Redesigning a nanobody against holo-[acyl-carrier-protein] synthase

The target is holo-[acyl-carrier-protein] synthase from a Gemmatimonadales bacterium.

Target sequence: MVSSVTLIGVGIDLIDLERVRTLLARKGEQAMTRFFSAGERDYLATRPDATGHAAARIAAKEAVYKAMQALDGARAIGWREIEVSRDGEGKPAIALHGLAARLSDESGGLRIQVSLTHSATSAGAIAIVEAP

Starting nanobody, numbered sequentially along the chain: EVQLVESGGGLVQPGGSLRLSCAASGYTVNRDYSGWYRQAPGKGREFVAAIDLLGDTEYADSVKGRFTISRDNSKNTVYLQMNSLRAEDTAVYYCAAQYYFSGSETYWGQGTQVTVSS

Co-folded model of the target and the binder:
């Protein structure tokens, strides 16, 4: 096997939980449906600290978005096009949709790794995006 | 590093129209807060219009119905369409950007002069 991996980008994002709390208080369901898929909203509904988990997922979407910006046209990627899912071990994973999925297909199927965390006041995420 | 460059200012007669542009780099206009402020001679900088990451807009009462903020995500540019201009709209107009979810710093352009013939 000839292993050839092209680094597309690395993204990092940090989010103040109070900013997320304020957005959700002001725009509620509108914000939830604009940022999150139905699956993401279902997951968040099960969490006692929904704000922290929501902020972490917004941070992940931003990290992946930033990591994809070397791809032509990536600026137009929308929030729900980068879905935070869970793999078979329950770890956060990324599913791409719409324009993001098309850019991934055009690149031969992007490989995306994410790590998410949050505290009482902040949420953060890092993303690494590679092409085969 | 965030850079904001305004353009489109000029001299215009009362009742006329101008469209201001703010080209951004180091900052993504559709994922954070963007806005317009203005400063008339001898006065403080005052809020004019803003557009947030969801596309929701806000306007100062003095410009509501006459000014429209918008953005073109493919060009990473924010616009201010100014219609029915009045003498009191004469000011230097500044583009403003702020990360929506983090930080408290506001980034400013250098400004573009709008002069409405009085």
């Amino acid at each position: 096997m000839v292993s050839s991996v092209t680094l597309i980008g690395v993204g990092i994002d940090l989010i103040d939980l109070e900013r997320v709390r304020t957005l959700l208080a002001r725009k509620g369901e509108q914000a939830m449906t604009r940022f999150f898929s139905a699956g993401e909203r279902d997951y968040l509904a099960t969490r006692p600290d929904a704000t922290g988990h929501a902020a972490a997922r917004i941070a992940a979407k931003e990290a992946v978005y930033k990591a994809m910006q070397a791809l032509d046209g990536a600026r137009a990627i929308g929030w729900r096009e980068i879905e935070v899912s869970r793999d078979g071990e329950g770890k956060p994973a990324i599913a791409l949709h719409g324009l993001a999925a098309r850019l991934s297909d055009e690149s031969g199927g992007l490989r995306i790794q994410v790590s998410l965390t949050h505290s009482a006041t902040s949420a953060g995420a890092i993303a690494i995006v590679e092409a085969p | 590093e965030v850079q904001l460059v305004e353009s489109g200012g000029g001299l215009v007669q009362p009742g006329g129209s101008l469209r201001l542009s703010c080209a951004a780099s180091g900052y993504t206009v559709n994922r954070d807060y963007s806005g317009w402020y203005r400063q008339a001679p001898g006065k403080g900088r005052e809020f004019v219009a803003a557009i947030d990451l969801l596309g929701d807009t806000e306007y100062a009462d003095s410009v509501k119905g006459r000014f429209t903020i918008s953005r073109d995500n493919s060009k990473n540019t924010v616009y201010l369409q100014m219609n029915s201009l009045r003498a009191e709209d004469t000011a230097v107009y500044y583009c403003a950007a702020q990360y929506y979810f983090s930080g408290s710093e506001t980034y400013w352009g250098q400004g573009t002069q709008v002069t409405v013939s009085s």

All structures and outcomes here are computed predictions, untested by experiment.

The first step is S102R in the binder's CDR3, where Ser102 only grazes target Leu14, Ile15, Asp16 and Arg19. By the model, the variant is more likely to bind, and it becomes the incumbent, the design to beat. Arg102 lies against target Leu14 and forms a salt bridge with Asp13, which probably outweighs repulsion from nearby target Lys66.

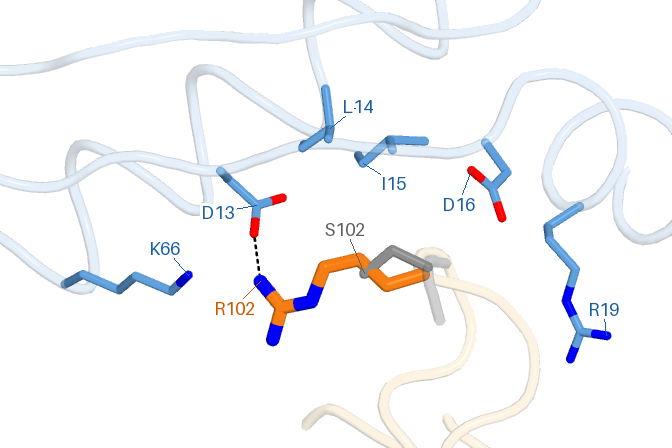
S102R, with the old side chain gray, the new one orange, and target Asp13, Leu14, Arg19, Lys66 and their neighbors blue. Each close-up shows one of several predicted models, with close polar atoms joined by dashes; only those that persist from model to model count as bonds in the text.

Y100F removes the hydroxyl from Tyr100, which rests on target Arg19 and Leu23 and hydrogen-bonds to Arg19 through both backbone and side chain. The model finds binding less likely, so the incumbent stays. Phe100 keeps its backbone bond and the Leu23 contact, suggesting that the lost hydroxyl bond matters in this setting.

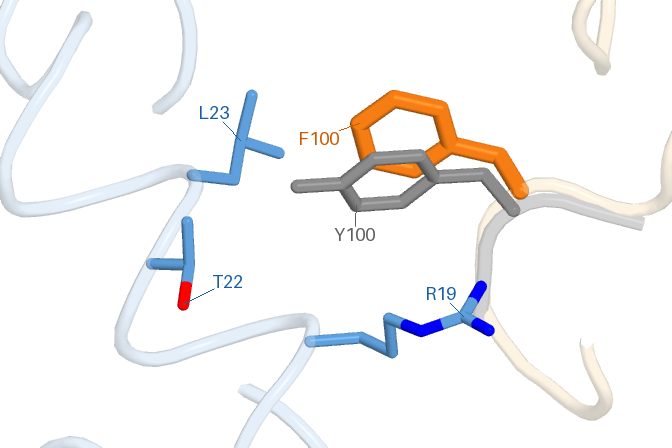
Y100F beside target Arg19, Thr22 and Leu23.

In CDR1, T28G removes a side chain that hydrogen-bonds to target Tyr65 and leans on Arg75. This variant is also less likely to bind, by the model, and is dropped. Gly28 hardly reaches Tyr65, and new contacts from binder Tyr99 to target Asp13 and Ile15 apparently fail to compensate.

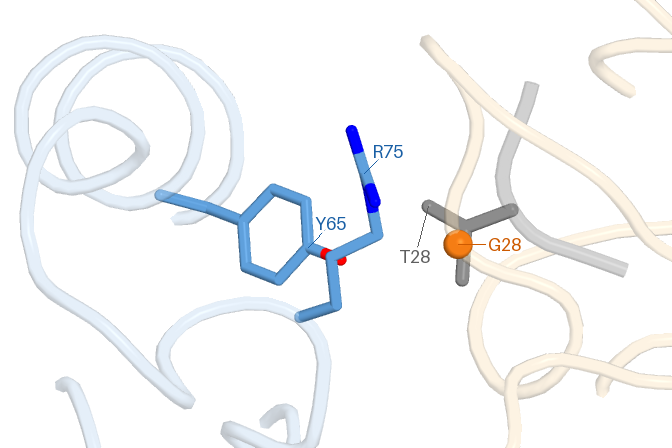
T28G beside target Tyr65 and Arg75.

L54Y enlarges a CDR2 leucine nestled against the target's helical residues Leu23, Lys27, Gln30, Ala31, Arg34 and Phe35. Predicted binding becomes far less likely, and leucine stays. Tyr54 keeps these partners except Phe35, while binder Asp52 loses its salt bridge to target Lys27. The ring may be too bulky to let the loop settle.

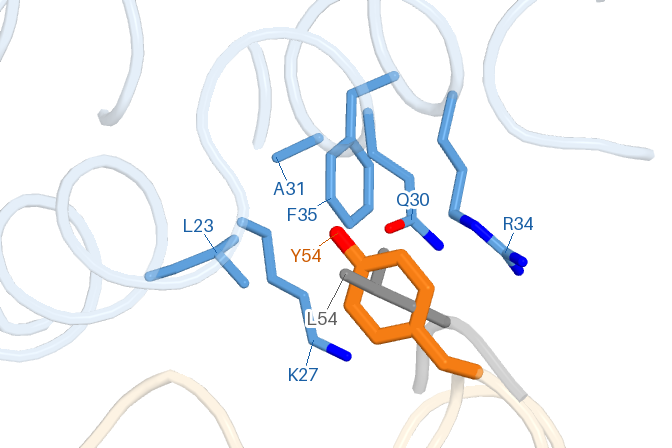
L54Y among target Leu23, Lys27, Gln30, Ala31, Arg34 and Phe35.

The next step combines Y33V, Y100F and G103E. Tyr33 has no lasting target contact, Tyr100 engages target Arg19 and Leu23, and Gly103 brushes target Asp16 and Arg19. The model judges the combination more likely to bind, making it the incumbent. Glu103 gains a backbone hydrogen bond with Asp16, Phe100 again lacks the hydroxyl bond, and Val33 stays off the target. Elsewhere, binder Asp56 pairs with target Arg26 and binder Phe101 reaches target Trp79. These gains may offset the missing hydroxyl, but no single replacement can be credited.

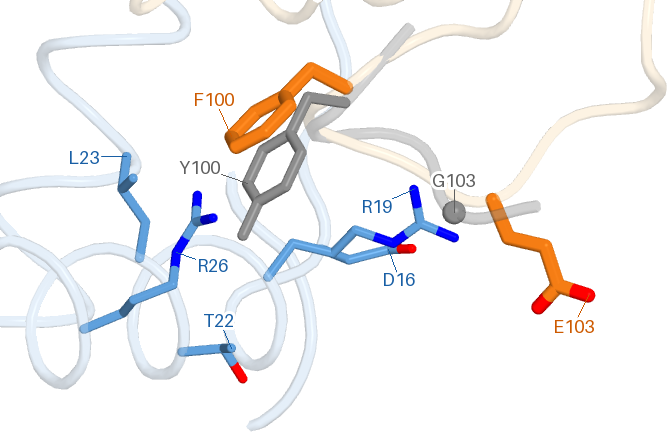
Y100F and G103E near target Asp16, Arg19, Leu23 and Arg26.

D32Y replaces a CDR1 aspartate that has no steady partner on the target. The result is far less likely to bind, by the model, and is set aside. Tyr32 finds no partner either, so direct contacts do not explain the drop, although binder Tyr99 and Arg102 lose backbone bonds with target Arg19.

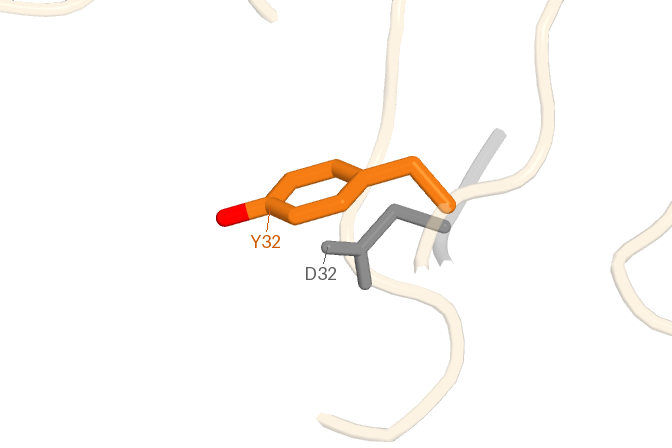
D32Y, with no target residue near enough to draw.

R31N, L54A and R102F alter all three loops. Arg31 forms a salt bridge with target Glu62, lies against Tyr65 and Trp79, and bonds to the Ile77 backbone. Leu54 touches target Lys27 and Arg34, while Arg102 pairs with target Asp13. The model rates binding far less likely, and the incumbent holds. The variant cannot be placed reliably on the target, plausibly because both salt-bridging side chains and a hydrophobic contact go at once.

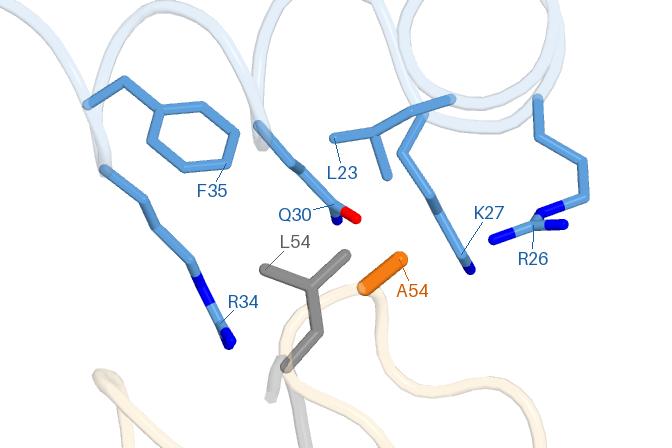
L54A with target Leu23, Lys27, Arg34 and Phe35.

R31G, L54P and F100V revisit the same arginine and leucine, along with the phenylalanine resting on target Leu23. Again the variant is far less likely to bind in the model, and it is discarded. Its placement is too uncertain to assign contacts. Smaller side chains may leave gaps, and glycine and proline may reshape the loops.

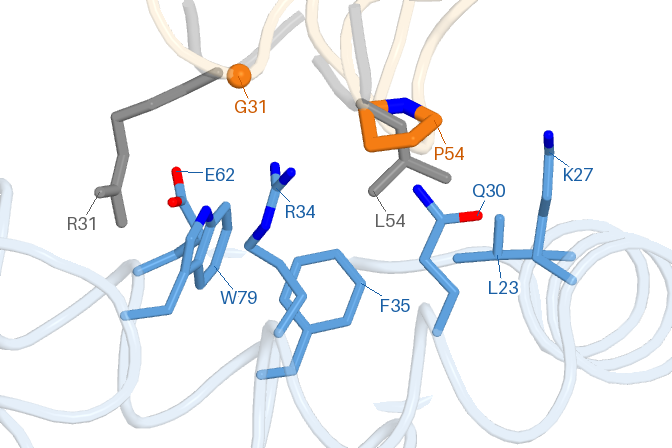
L54P and R31G laid onto the earlier design's pose, near target Lys27, Arg34, Phe35, Glu62 and Trp79.

L53I moves the branch point of a side chain touching target Phe35, at a position that shares a backbone hydrogen bond with target Arg34. By the model, binding is far less likely, so Leu53 remains. Ile53 still touches Phe35 but loses the bond, and binder Asp56 separates from target Arg26. Branching near the backbone may shift CDR2 in this design.

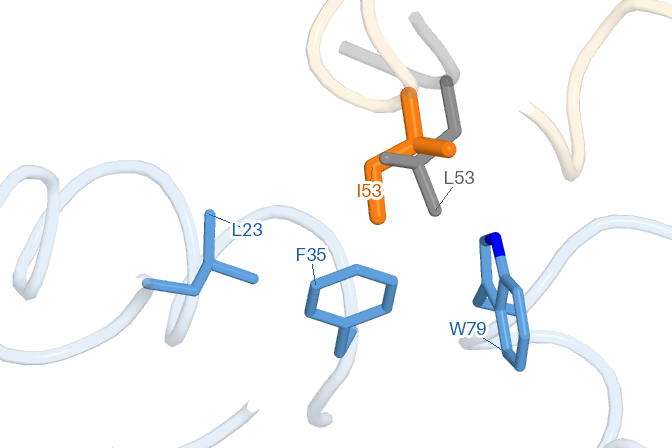
L53I beside target Leu23, Phe35 and Trp79.

T28G, D32Y and S104K come together next. Thr28 contacts target Tyr65 and Arg75, whereas Asp32 and Ser104 have no stable target partners. This design is more likely to bind, by the model, and takes over as incumbent. Gly28 bonds to Tyr65 through its backbone, and binder Tyr27 settles against target Tyr65, Lys66 and Gln69. Tyr32 and Lys104 make no steady contact. CDR1 seems to rearrange, and two replacements that hurt singly prove acceptable in combination, though each one's share is unknown.

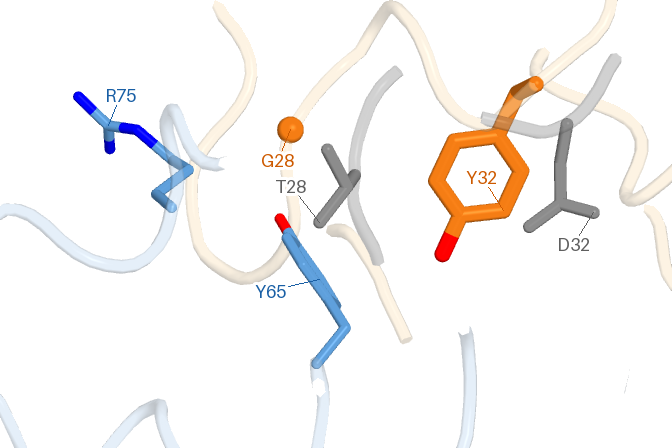
T28G and D32Y with target Tyr65 and Arg75.

Y27V, G55K and Y99F change that newly seated tyrosine, a glycine skimming target Arg34, and a tyrosine that hydrogen-bonds to target Asp13 and touches Glu62. The model makes this variant far less likely to bind, and it is not kept. Val27 and Lys55 only brush the target, and Phe99 loses steady contact. Losing the ring at 27 and the hydroxyl at 99 could both contribute.

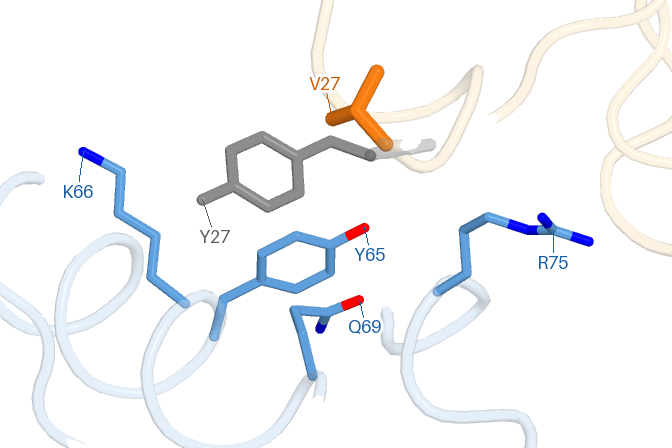
Y27V beside target Tyr65, Lys66, Gln69 and Arg75.

L53I is now tried on the newer incumbent, where Leu53 still engages target Arg34 and Phe35. Predicted binding is about as likely as before, and the incumbent stays. This time Ile53 preserves the backbone bond as well as the packing, which may explain why the same replacement is tolerated here.

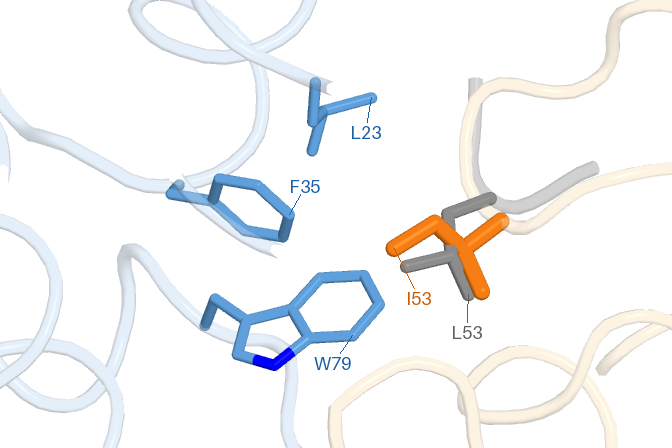
L53I in the newer design, with target Leu23, Phe35 and Trp79.

G28A, F100D and E103G affect residues that make backbone bonds with target Tyr65, Arg19 and Asp16, respectively. Phe100 also covers target Leu23. Binding is far less likely, by the model, and none is retained. Asp100 gains a salt bridge to Arg19 but gives up Leu23, and Gly103 loses the Asp16 bond. Ala28 touches Tyr65 while binder Tyr27 loses its packing. A new charge pair apparently cannot repay these losses.

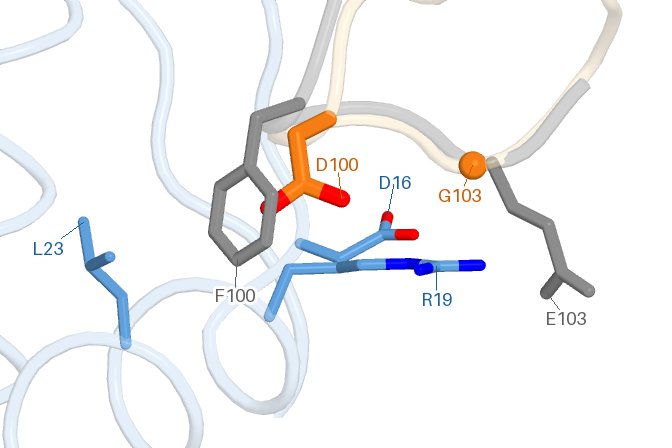
F100D and E103G near target Asp16, Arg19 and Leu23.

G26D, G28V and L54I follow. Gly26 grazes target Arg75, Gly28 bonds to target Tyr65, and Leu54 lies along target Lys27, Gln30, Ala31 and Arg34. The incumbent survives, as the model finds the variant far less likely to bind. Asp26 remains peripheral, Val28 loses contact, and Ile54 keeps its packing but not its backbone bond with Arg34. Branched side chains may distort either loop.

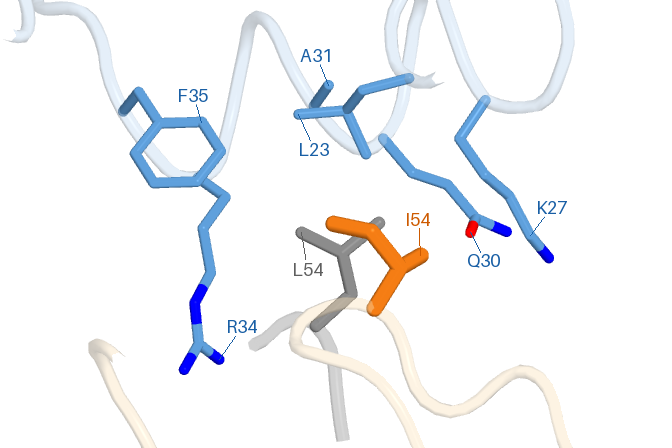
L54I among target Lys27, Gln30, Ala31 and Arg34.

G28A, R31Y and E103D replace the glycine at target Tyr65, the arginine paired with target Glu62, and the glutamate bonded to target Asp16. By the model, this design is far less likely to bind, and it is rejected. Tyr31 meets target Phe35, Gly78 and Trp79, Asp103 pairs with target Arg19, and Ala28 touches Tyr65. The loss of the Glu62 salt bridge and of binder Tyr27's packing probably outweighs these contacts.

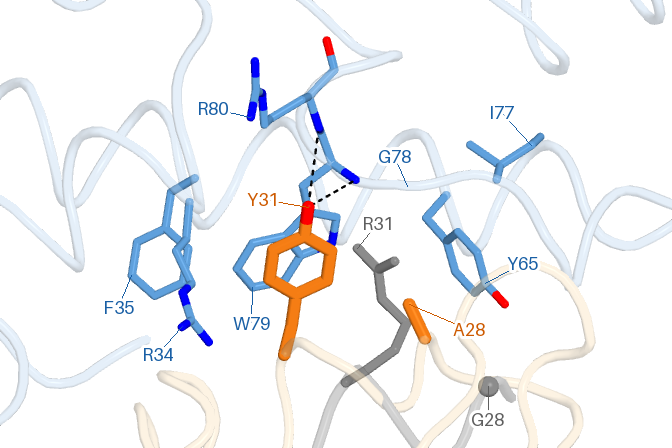
R31Y and G28A near target Phe35, Tyr65, Gly78 and Trp79.

Q98E adds a negative charge where Gln98 just reaches target Arg19. The model finds binding about equally likely, leaving the incumbent unchanged. Glu98 forms a salt bridge with Arg19, whose benefit may be cancelled by the cost of stripping water from the charges.

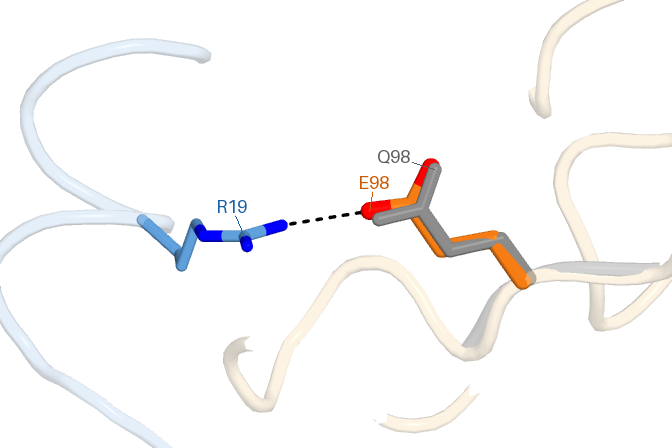
Q98E beside target Arg19.

The best design overall carries T28G, D32Y, Y33V, Y100F, S102R, G103E and S104K. The model places it confidently and finds it far more likely to bind than the starting nanobody.

Final sequence: EVQLVESGGGLVQPGGSLRLSCAASGYGVNRYVSGWYRQAPGKGREFVAAIDLLGDTEYADSVKGRFTISRDNSKNTVYLQMNSLRAEDTAVYYCAAQYFFREKETYWGQGTQVTVSS

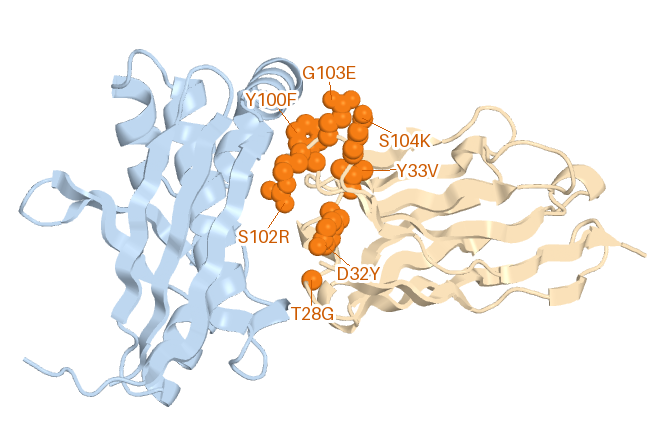
The final complex, with the target pale blue, the binder pale orange, and side chains changed from the start as orange spheres.

Against this target, the predictions favor a hydrophobic center bordered by matched charges. Binder Phe101, never varied, sits among target Ile15, Val20, Leu23, Phe35, Ile58 and Trp79, supported by leucines at binder positions 53 and 54 and an aromatic ring at 100. Arginines at 31 and 102 meet target Glu62 and Asp13, with Arg102 the only gain traced to a single replacement. Aspartates at 52 and 56 meet target Lys27. The preferred design also has Tyr27 and Gly28 against target Tyr65, Tyr99 bonded to target Asp13, and Glu103 at target Asp16.

The predictions disfavor tyrosine at 54, and combinations that remove Arg31, strip the rings from 27 or 100, or enlarge Gly28. An extra salt bridge to target Arg19 brings no evident gain. Even conservative replacements are best judged in the design that will carry them, with attention to the backbone hydrogen bonds they may disturb.